The starting design is an 89-residue helical minibinder against an NAD-dependent epimerase/dehydratase from Fluviicola.

Target: MEKIVIAGGSGFIGTGLANQLRNAGHEVWILSRKETDLPHFSLNWNPLANQIDERALEGTTILINLCGAELAAKRWTKSRIAELFDSRVQTTHFLRDCFKNSNSLKQYISASGAVAYGFDHPEKTYTEEDSFGSDIISEITRKWEQAADSFQDICKVSKVRIAVVLSEKGGALEKLANPIKKGFGGVLGSGEQAIPWIYSQDLYRIFEFVLINQLEGSFHASAGNTTNKELTKLIAKRLNKRLLPAIPAFMVRLLFGKMAMMLLYGNKVSNTKISSAGFSFQHANLNSTIQRIFG

Starting design: DDVEDKLEELADLLFELFMMLQNDDFDSEDVLPKLGEILDLLEELQDRFSDDDGDDDSDRRADEFEAMYRYFKRIRDQVVRQERRRRRR

This is the structural model for those sequences.
Amino acid sequence: MEKIVIAGGSGFIGTGLANQLRNAGHEVWILSRKETDLPHFSLNWNPLANQIDERALEGTTILINLCGAELAAKRWTKSRIAELFDSRVQTTHFLRDCFKNSNSLKQYISASGAVAYGFDHPEKTYTEEDSFGSDIISEITRKWEQAADSFQDICKVSKVRIAVVLSEKGGALEKLANPIKKGFGGVLGSGEQAIPWIYSQDLYRIFEFVLINQLEGSFHASAGNTTNKELTKLIAKRLNKRLLPAIPAFMVRLLFGKMAMMLLYGNKVSNTKISSAGFSFQHANLNSTIQRIFG
Amino acid sequence: DDVEDKLEELADLLFELFMMLQNDDFDSEDVLPKLGEILDLLEELQDRFSDDDGDDDSDRRADEFEAMYRYFKRIRDQVVRQERRRRRR
Repeated sequence: MEKIVIAGGSGFIGTGLANQLRNAGHEVWILSRKETDLPHFSLNWNPLANQIDERALEGTTILINLCGAELAAKRWTKSRIAELFDSRVQTTHFLRDCFKNSNSLKQYISASGAVAYGFDHPEKTYTEEDSFGSDIISEITRKWEQAADSFQDICKVSKVRIAVVLSEKGGALEKLANPIKKGFGGVLGSGEQAIPWIYSQDLYRIFEFVLINQLEGSFHASAGNTTNKELTKLIAKRLNKRLLPAIPAFMVRLLFGKMAMMLLYGNKVSNTKISSAGFSFQHANLNSTIQRIFG
Repeated sequence: DDVEDKLEELADLLFELFMMLQNDDFDSEDVLPKLGEILDLLEELQDRFSDDDGDDDSDRRADEFEAMYRYFKRIRDQVVRQERRRRRR
């Protein structure tokens, strides 16, 4: 079994992933910025002070990096956009410097994003071989993966391009569902914008599959594609709630500013690459997944 | 300039409403004062762009504010009806 260190592991994806990997018998440590009273199975680090607990380096065979400021957590000022880039790129470079002389590291697995192909071809289903788009989300993702590729001199590099994660708590699904639960939900704009999606348990299984099989390169972590309209209506039906009329796109742009592109546009993506490598989704049906989440 | 200030004020009010909807202790009646502020501001913006005859951009903006006004008025009326039914019980 492997010794795995997870950066960015205290978030909702990281906690579930750590549990999945520990249950599989791996030794798993989460990097924490806390200096005292560390959570169980955590090791201290501080990239800004160039500090990492040496036990995170000793004998570590797999490094998983989930770090990155949440894209939708704050309005996109110039300083916030810089933070979106820096939180992904600078932490990756710090970790690379920490592991540059490692004799045990076999694989670096980076989070990435699946919605990064631009808005020019909404009908297209993108593969991992397609070029990223030129918009700000695509550029963040490009820089993120370029930083991850700096590990190629040390070990195998994998990039998991994460779709919209569906989970019982947290993430984009909760934010979409909360207005619906309160009777104020509505389809955003045309509602035709694509949403690639994955249930959180299958996301954890993809990370595990990538490390067990030592896969290299980029992989979409996506069970399927839906639209804003289909997803919104499905949630409303499950919750037995009526929807308001569609929210016009100009209202979404006013409310969210530059970040509105994340809500009004999207990409369909293929999961053929990871499926052809032998991965099987346990939760490939959107309706049953939403039923499972909302009960 | 003054229009830009009003648009930023509108964006702030909309964001505050969105944050209210994320709160677990949300009561739908609590949105009524905020909806009132939004509706008043939308009416003002609609009037400002309606006075500029023959400009396609101004007419489109006025139509957008009118559509937004009708949207939020529907929400307010729904909340008021729900509160009247709740109080009669």

Binder helix 1 lies against target L254, L255 and F256, with its own Q22 hydrogen-bonding to target K175 and N178. The following loop and helix 2 meet target K182 and F184, while helix 3 covers a hydrophobic patch including target L244, P245, F250 and M251. All structures and binding outcomes here are computed predictions, not measurements.

Each step modifies the current lead, the best design so far. Residues belong to the binder unless marked as the target's.

## Step 1: E64F

Is the E64F variant worse at binding than the starting design?

Prediction: Yes, far worse, so it is dropped. E64 in helix 3 rests against target F250. Phenylalanine might seem a natural partner for that ring, but the variant cannot be placed reliably on the target, leaving no contacts to explain the loss.

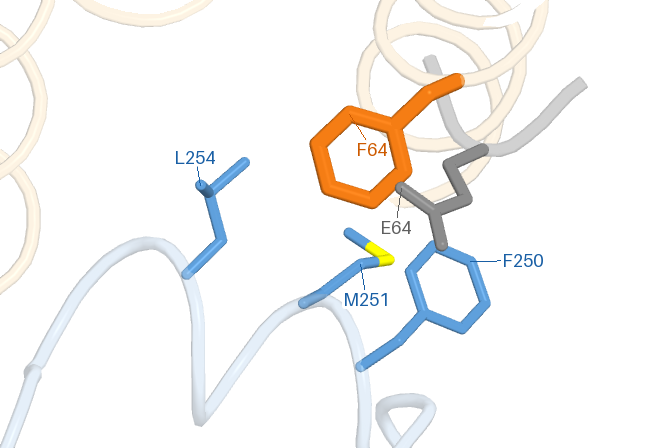
E64F near target F250, M251 and L254, with the old side chain gray, the new one orange and target residues blue. Each close-up shows one of several predicted models, with close polar atoms joined by dashes; some don't hold up in repeat predictions, and the text doesn't count them.

## Step 2: A11S/L14M/Q78R

Would A11S/L14M/Q78R be a gain or a loss for binding?

Prediction: A gain, and this becomes the current lead. S11 keeps alanine's contact with target L254 and adds hydrogen bonds to that residue's backbone and to target R75. M14 retains leucine's partners. Q78 only grazed the target, whereas R78 hydrogen-bonds to the backbone of target G183 and lies along target F184 and L244. The new bonds plausibly outweigh contacts lost at L21, though no single replacement can be credited.

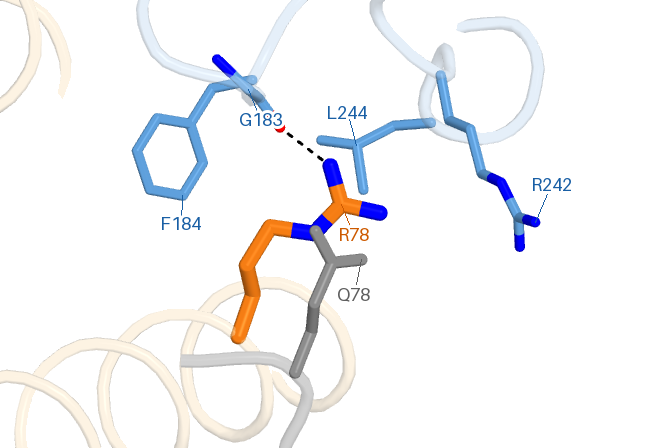
Q78R beside target G183, F184, R242 and L244.

## Step 3: M14W/F26W/R78F

What is the expected binding outcome of M14W/F26W/R78F?

Prediction: Probably much diminished binding, so the current lead stays. Position 14 trades target L254 for F256, position 26 trades target F184 for K182, and F78 loses the hydrogen bond to target G183. Y71 also loses its bond to the backbone of target P245, suggesting that the bulky rings shift the whole binder.

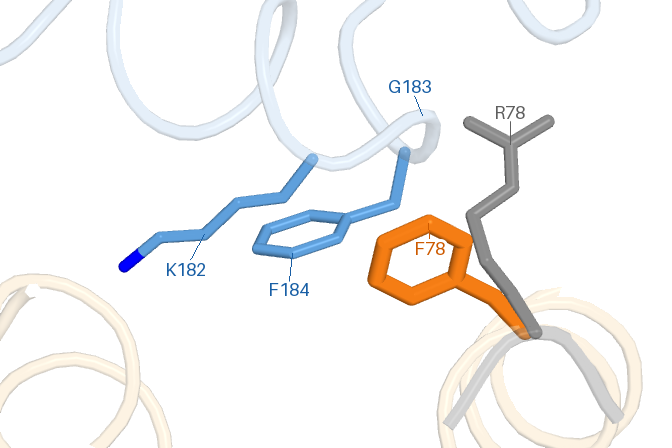
R78F near target K182, G183 and F184, with the old binder overlaid on the new pose.

## Step 4: F26V

How does F26V affect the bound state?

Prediction: The bound state is stabilised, and F26V is carried forward. This loop residue gives up contact with target F184, and its backbone hydrogen-bonds to target K182. D24 loses a salt bridge to that lysine, but L21 regains contact with it, and Q22 with target K175. A smaller side chain may help the loop and helix end settle.

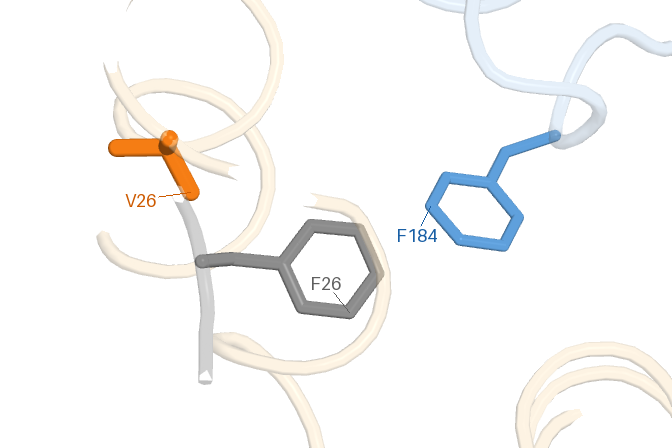
F26V beside target F184.

## Step 5: F15I

Should we worry about what F15I does to binding?

Prediction: Yes, binding is expected to worsen sharply, and F15 stays. Its ring on helix 1 touches target R75, L255 and F256, while isoleucine reaches only the first two. The site appears to need an aromatic ring's reach and flat face.

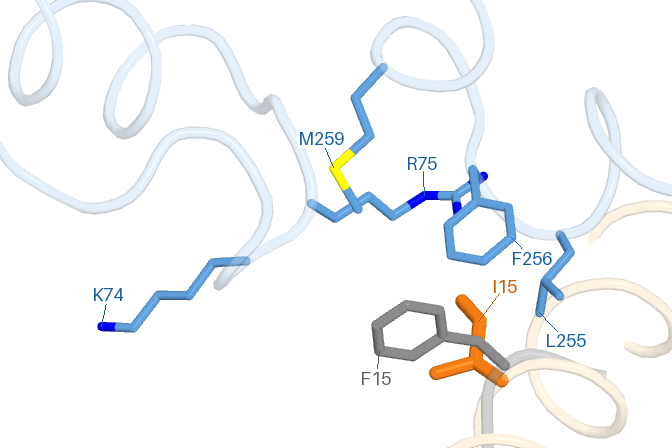
F15I among target R75, L255 and F256.

## Step 6: F18I/E64D/R74L

Does F18I/E64D/R74L bind less well than the current lead?

Prediction: Yes, far less well, and it is discarded. Position 18 moves from target F256 to L255, D64 still touches target F250, and L74 keeps target P245 but loses target L244. Losing the ring-to-ring contact at 18 may matter, although this step does not isolate it.

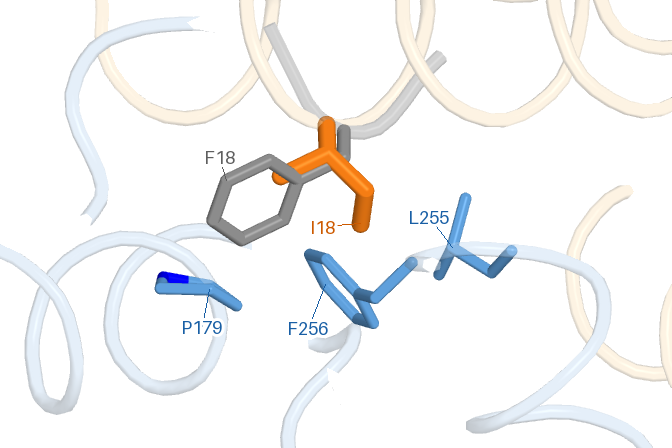
F18I near target P179, L255 and F256.

## Step 7: I75V

Would I75V be a gain or a loss for binding?

Prediction: Neither one, so I75 remains. Both side chains reach from helix 3 to target F184 and L244, suggesting that isoleucine's extra carbon adds little.

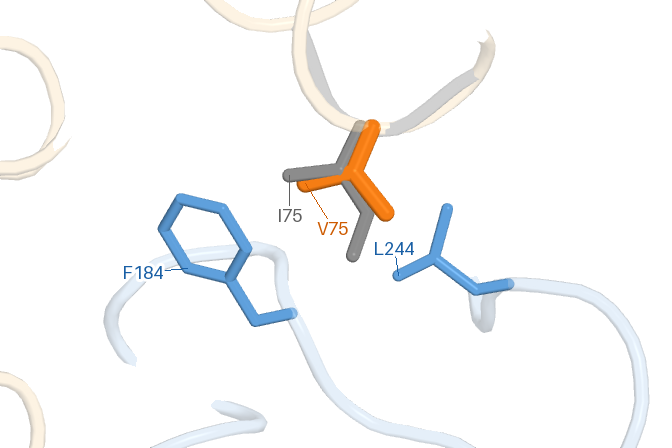
I75V against target F184 and L244.

## Step 8: S11Y/F18V/E64Y

What outcome should we expect from S11Y/F18V/E64Y?

Prediction: Probably much weaker binding, and none is kept. Y11 exchanges serine's hydrogen bonds for one to the backbone of target F256. V18 still touches that phenylalanine, and Y64 reaches target L254, which L10 and M14 no longer contact. Despite a new salt bridge from E8 to target R75, helix 1 seems less well seated.

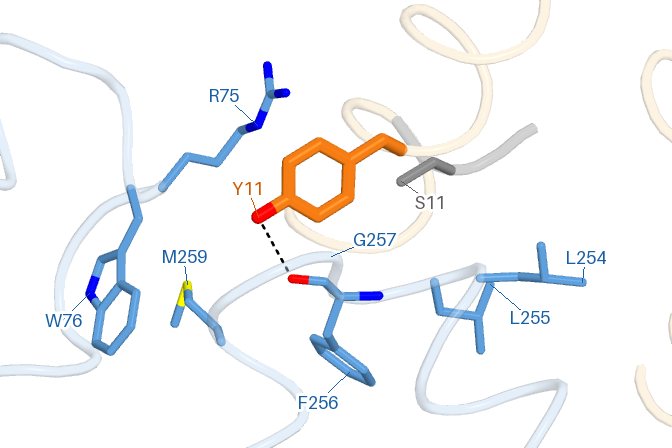
S11Y near target R75, L254, L255 and F256.

## Step 9: S11P/D12F/F15I

How would you characterise the impact of S11P/D12F/F15I on the bound state?

Prediction: It is strongly destabilised, so the current lead stands. P11 loses serine's hydrogen bonds, F12 finds no lasting partner where aspartate brushed target R75, and I15 again misses target F256. Proline may strain the helix, but F15I was already very costly alone.

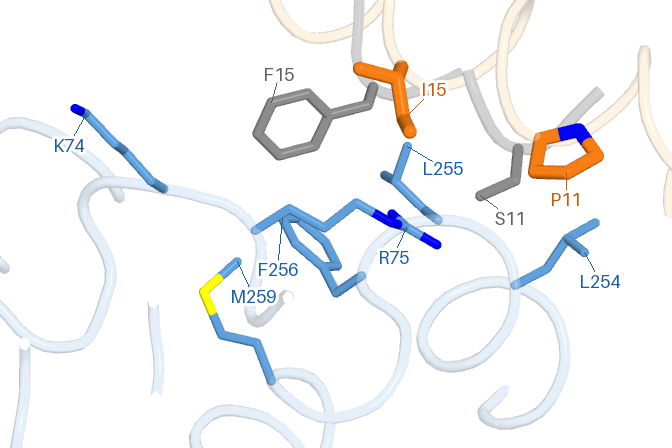
F15I and S11P near target R75, L254, L255 and F256.

## Step 10: F15Y/V31L/V79A

Should we worry about what F15Y/V31L/V79A does to binding?

Prediction: No, it should enhance binding, and this becomes the current lead. Y15 preserves all three of the ring's contacts. In helix 2, the longer L31 rests on target F184, which valine scarcely reached. A79 still touches that ring, and Q82 joins it while hydrogen-bonding to the backbone of target K182. A closer fit around target F184 may explain the shared gain.

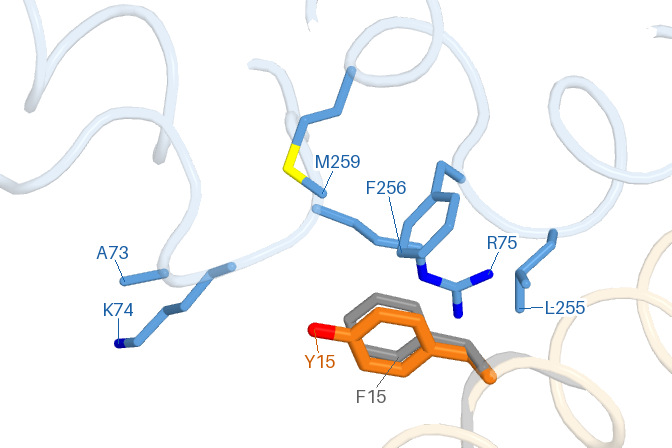
F15Y among target R75, L255 and F256.

## Step 11: R81E

Is the R81E variant worse at binding than the current lead?

Prediction: No, it is about equivalent, and is not adopted. Neither side chain at this helix 3 position engages the target consistently, which probably explains why reversing the charge matters little.

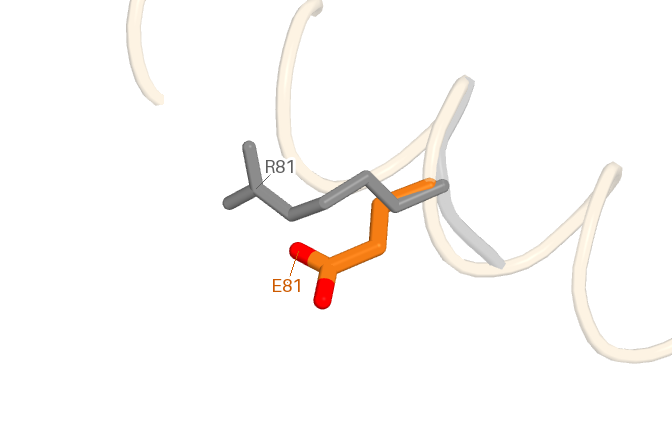
R81E, with no target residue close enough to draw.

## Step 12: K6L/F18Y/E64K

Would K6L/F18Y/E64K help or hurt binding?

Prediction: Neither, so the current lead is unchanged. Position 6 stays out of the interface, Y18 keeps a ring against target F256, and K64 touches target F250 as glutamate did. The sign of the charge at 64 seems unimportant.

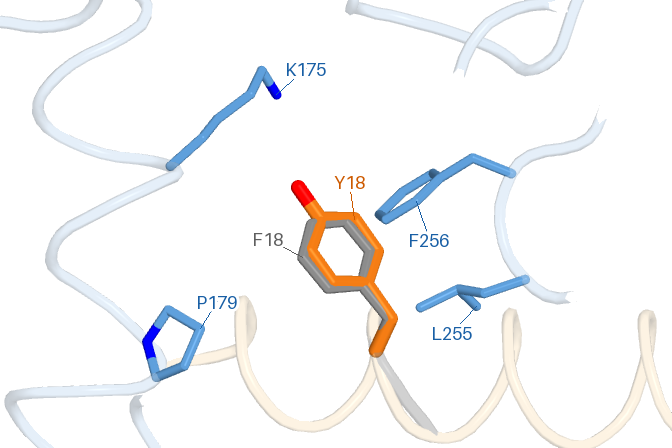
F18Y near target K175, P179, L255 and F256.

## Step 13: E16Q/R61L/E64K

What is the expected outcome of E16Q/R61L/E64K?

Prediction: Probably unchanged binding, and nothing is carried forward. Positions 16 and 61 lack stable target contacts before and after. K64 again meets target F250, perhaps through the methylene groups that lysine and glutamate both offer.

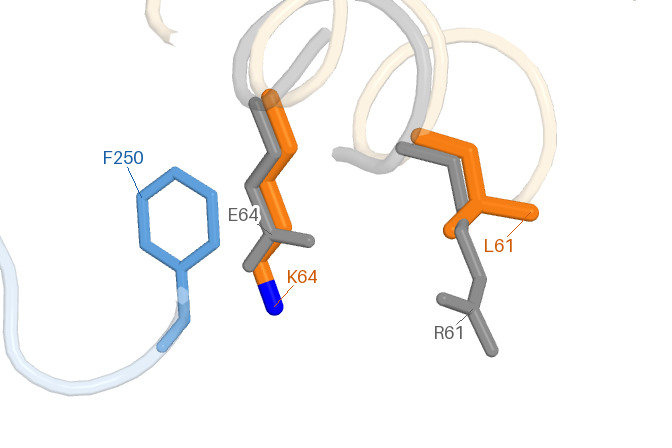
E64K and R61L with target F250.

## Step 14: A67S/R74L/R78E

What does A67S/R74L/R78E do to the bound state?

Prediction: It is essentially unaltered, and the current lead stays. Position 67 remains marginal, L74 and E78 lose target L244, and E78 lacks arginine's hydrogen bonds to the backbone of target G183 and R242. Removing the repulsion between R78 and target R242 may offset those losses.

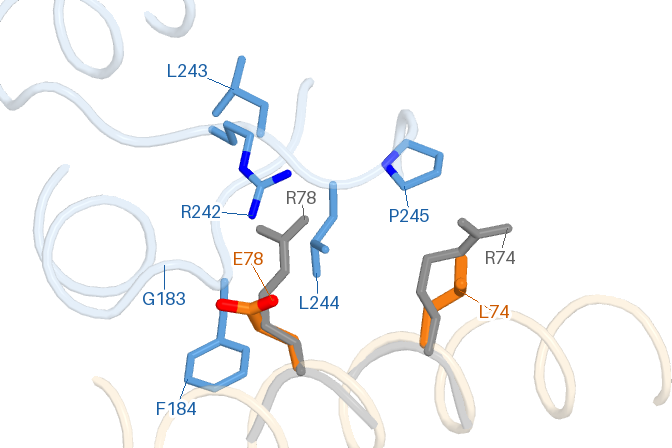
R78E and R74L near target F184, R242, L244 and P245.

## Step 15: D12E/F18L/L21A

Is D12E/F18L/L21A a cause for concern?

Prediction: Yes, binding is expected to worsen, and the variant is set aside. E12 loses aspartate's salt bridge to target R75, and L18 meets target F256 without a ring. L21 touched target P179, K182 and F184, whereas alanine only skims the lysine. Any of these could contribute.

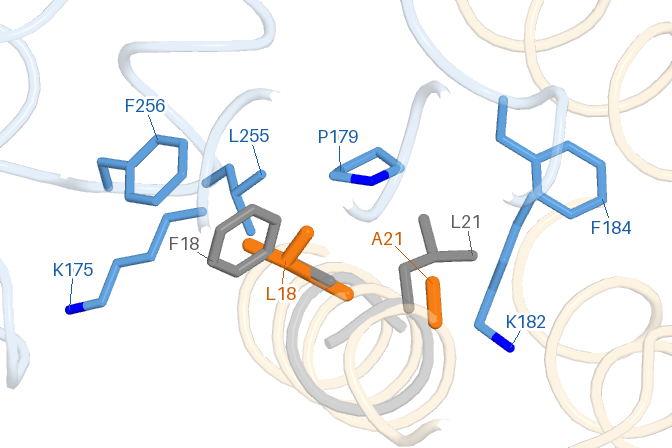
L21A and F18L near target P179, K182, F184 and F256.

## What this target wants

The best design comes from step 10 and is predicted to bind far better than the start.

Final design: DDVEDKLEELSDLMYELFMMLQNDDVDSEDLLPKLGEILDLLEELQDRFSDDDGDDDSDRRADEFEAMYRYFKRIRDRAVRQERRRRRR

It carries A11S/L14M/F15Y/F26V/V31L/Q78R/V79A, and its interface is modelled with confidence.

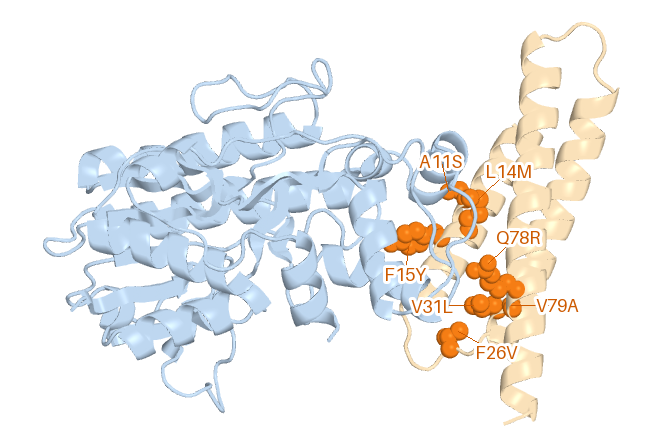
The final complex, with the target pale blue, the binder pale orange and side chains that differ from the start as orange spheres.

The predictions favor a hydrophobic face edged with hydrogen bonds. On helix 1, L10, M14, Y15 and F18 cover target L254, L255 and F256. The case for an aromatic ring is clearest at 15, and rests on combined replacements at 18. Small, polar S11 and acidic D12 suit target R75.

Around target K182 and F184, the favored arrangement has leucines at 21 and 31, valine at 26, isoleucine or valine at 75 and alanine at 79, with Q22 and Q82 adding hydrogen bonds nearby. R78 makes several contacts but appears replaceable. M68, Y71 and F72 cover target M251 and its neighbours, though no step tests them.

The predictions argue against isoleucine at 15 and phenylalanine at 64. Less directly, they discourage tyrosine or proline at 11, aliphatic residues at 18, alanine at 21, and large rings placed together at 14, 26 and 78.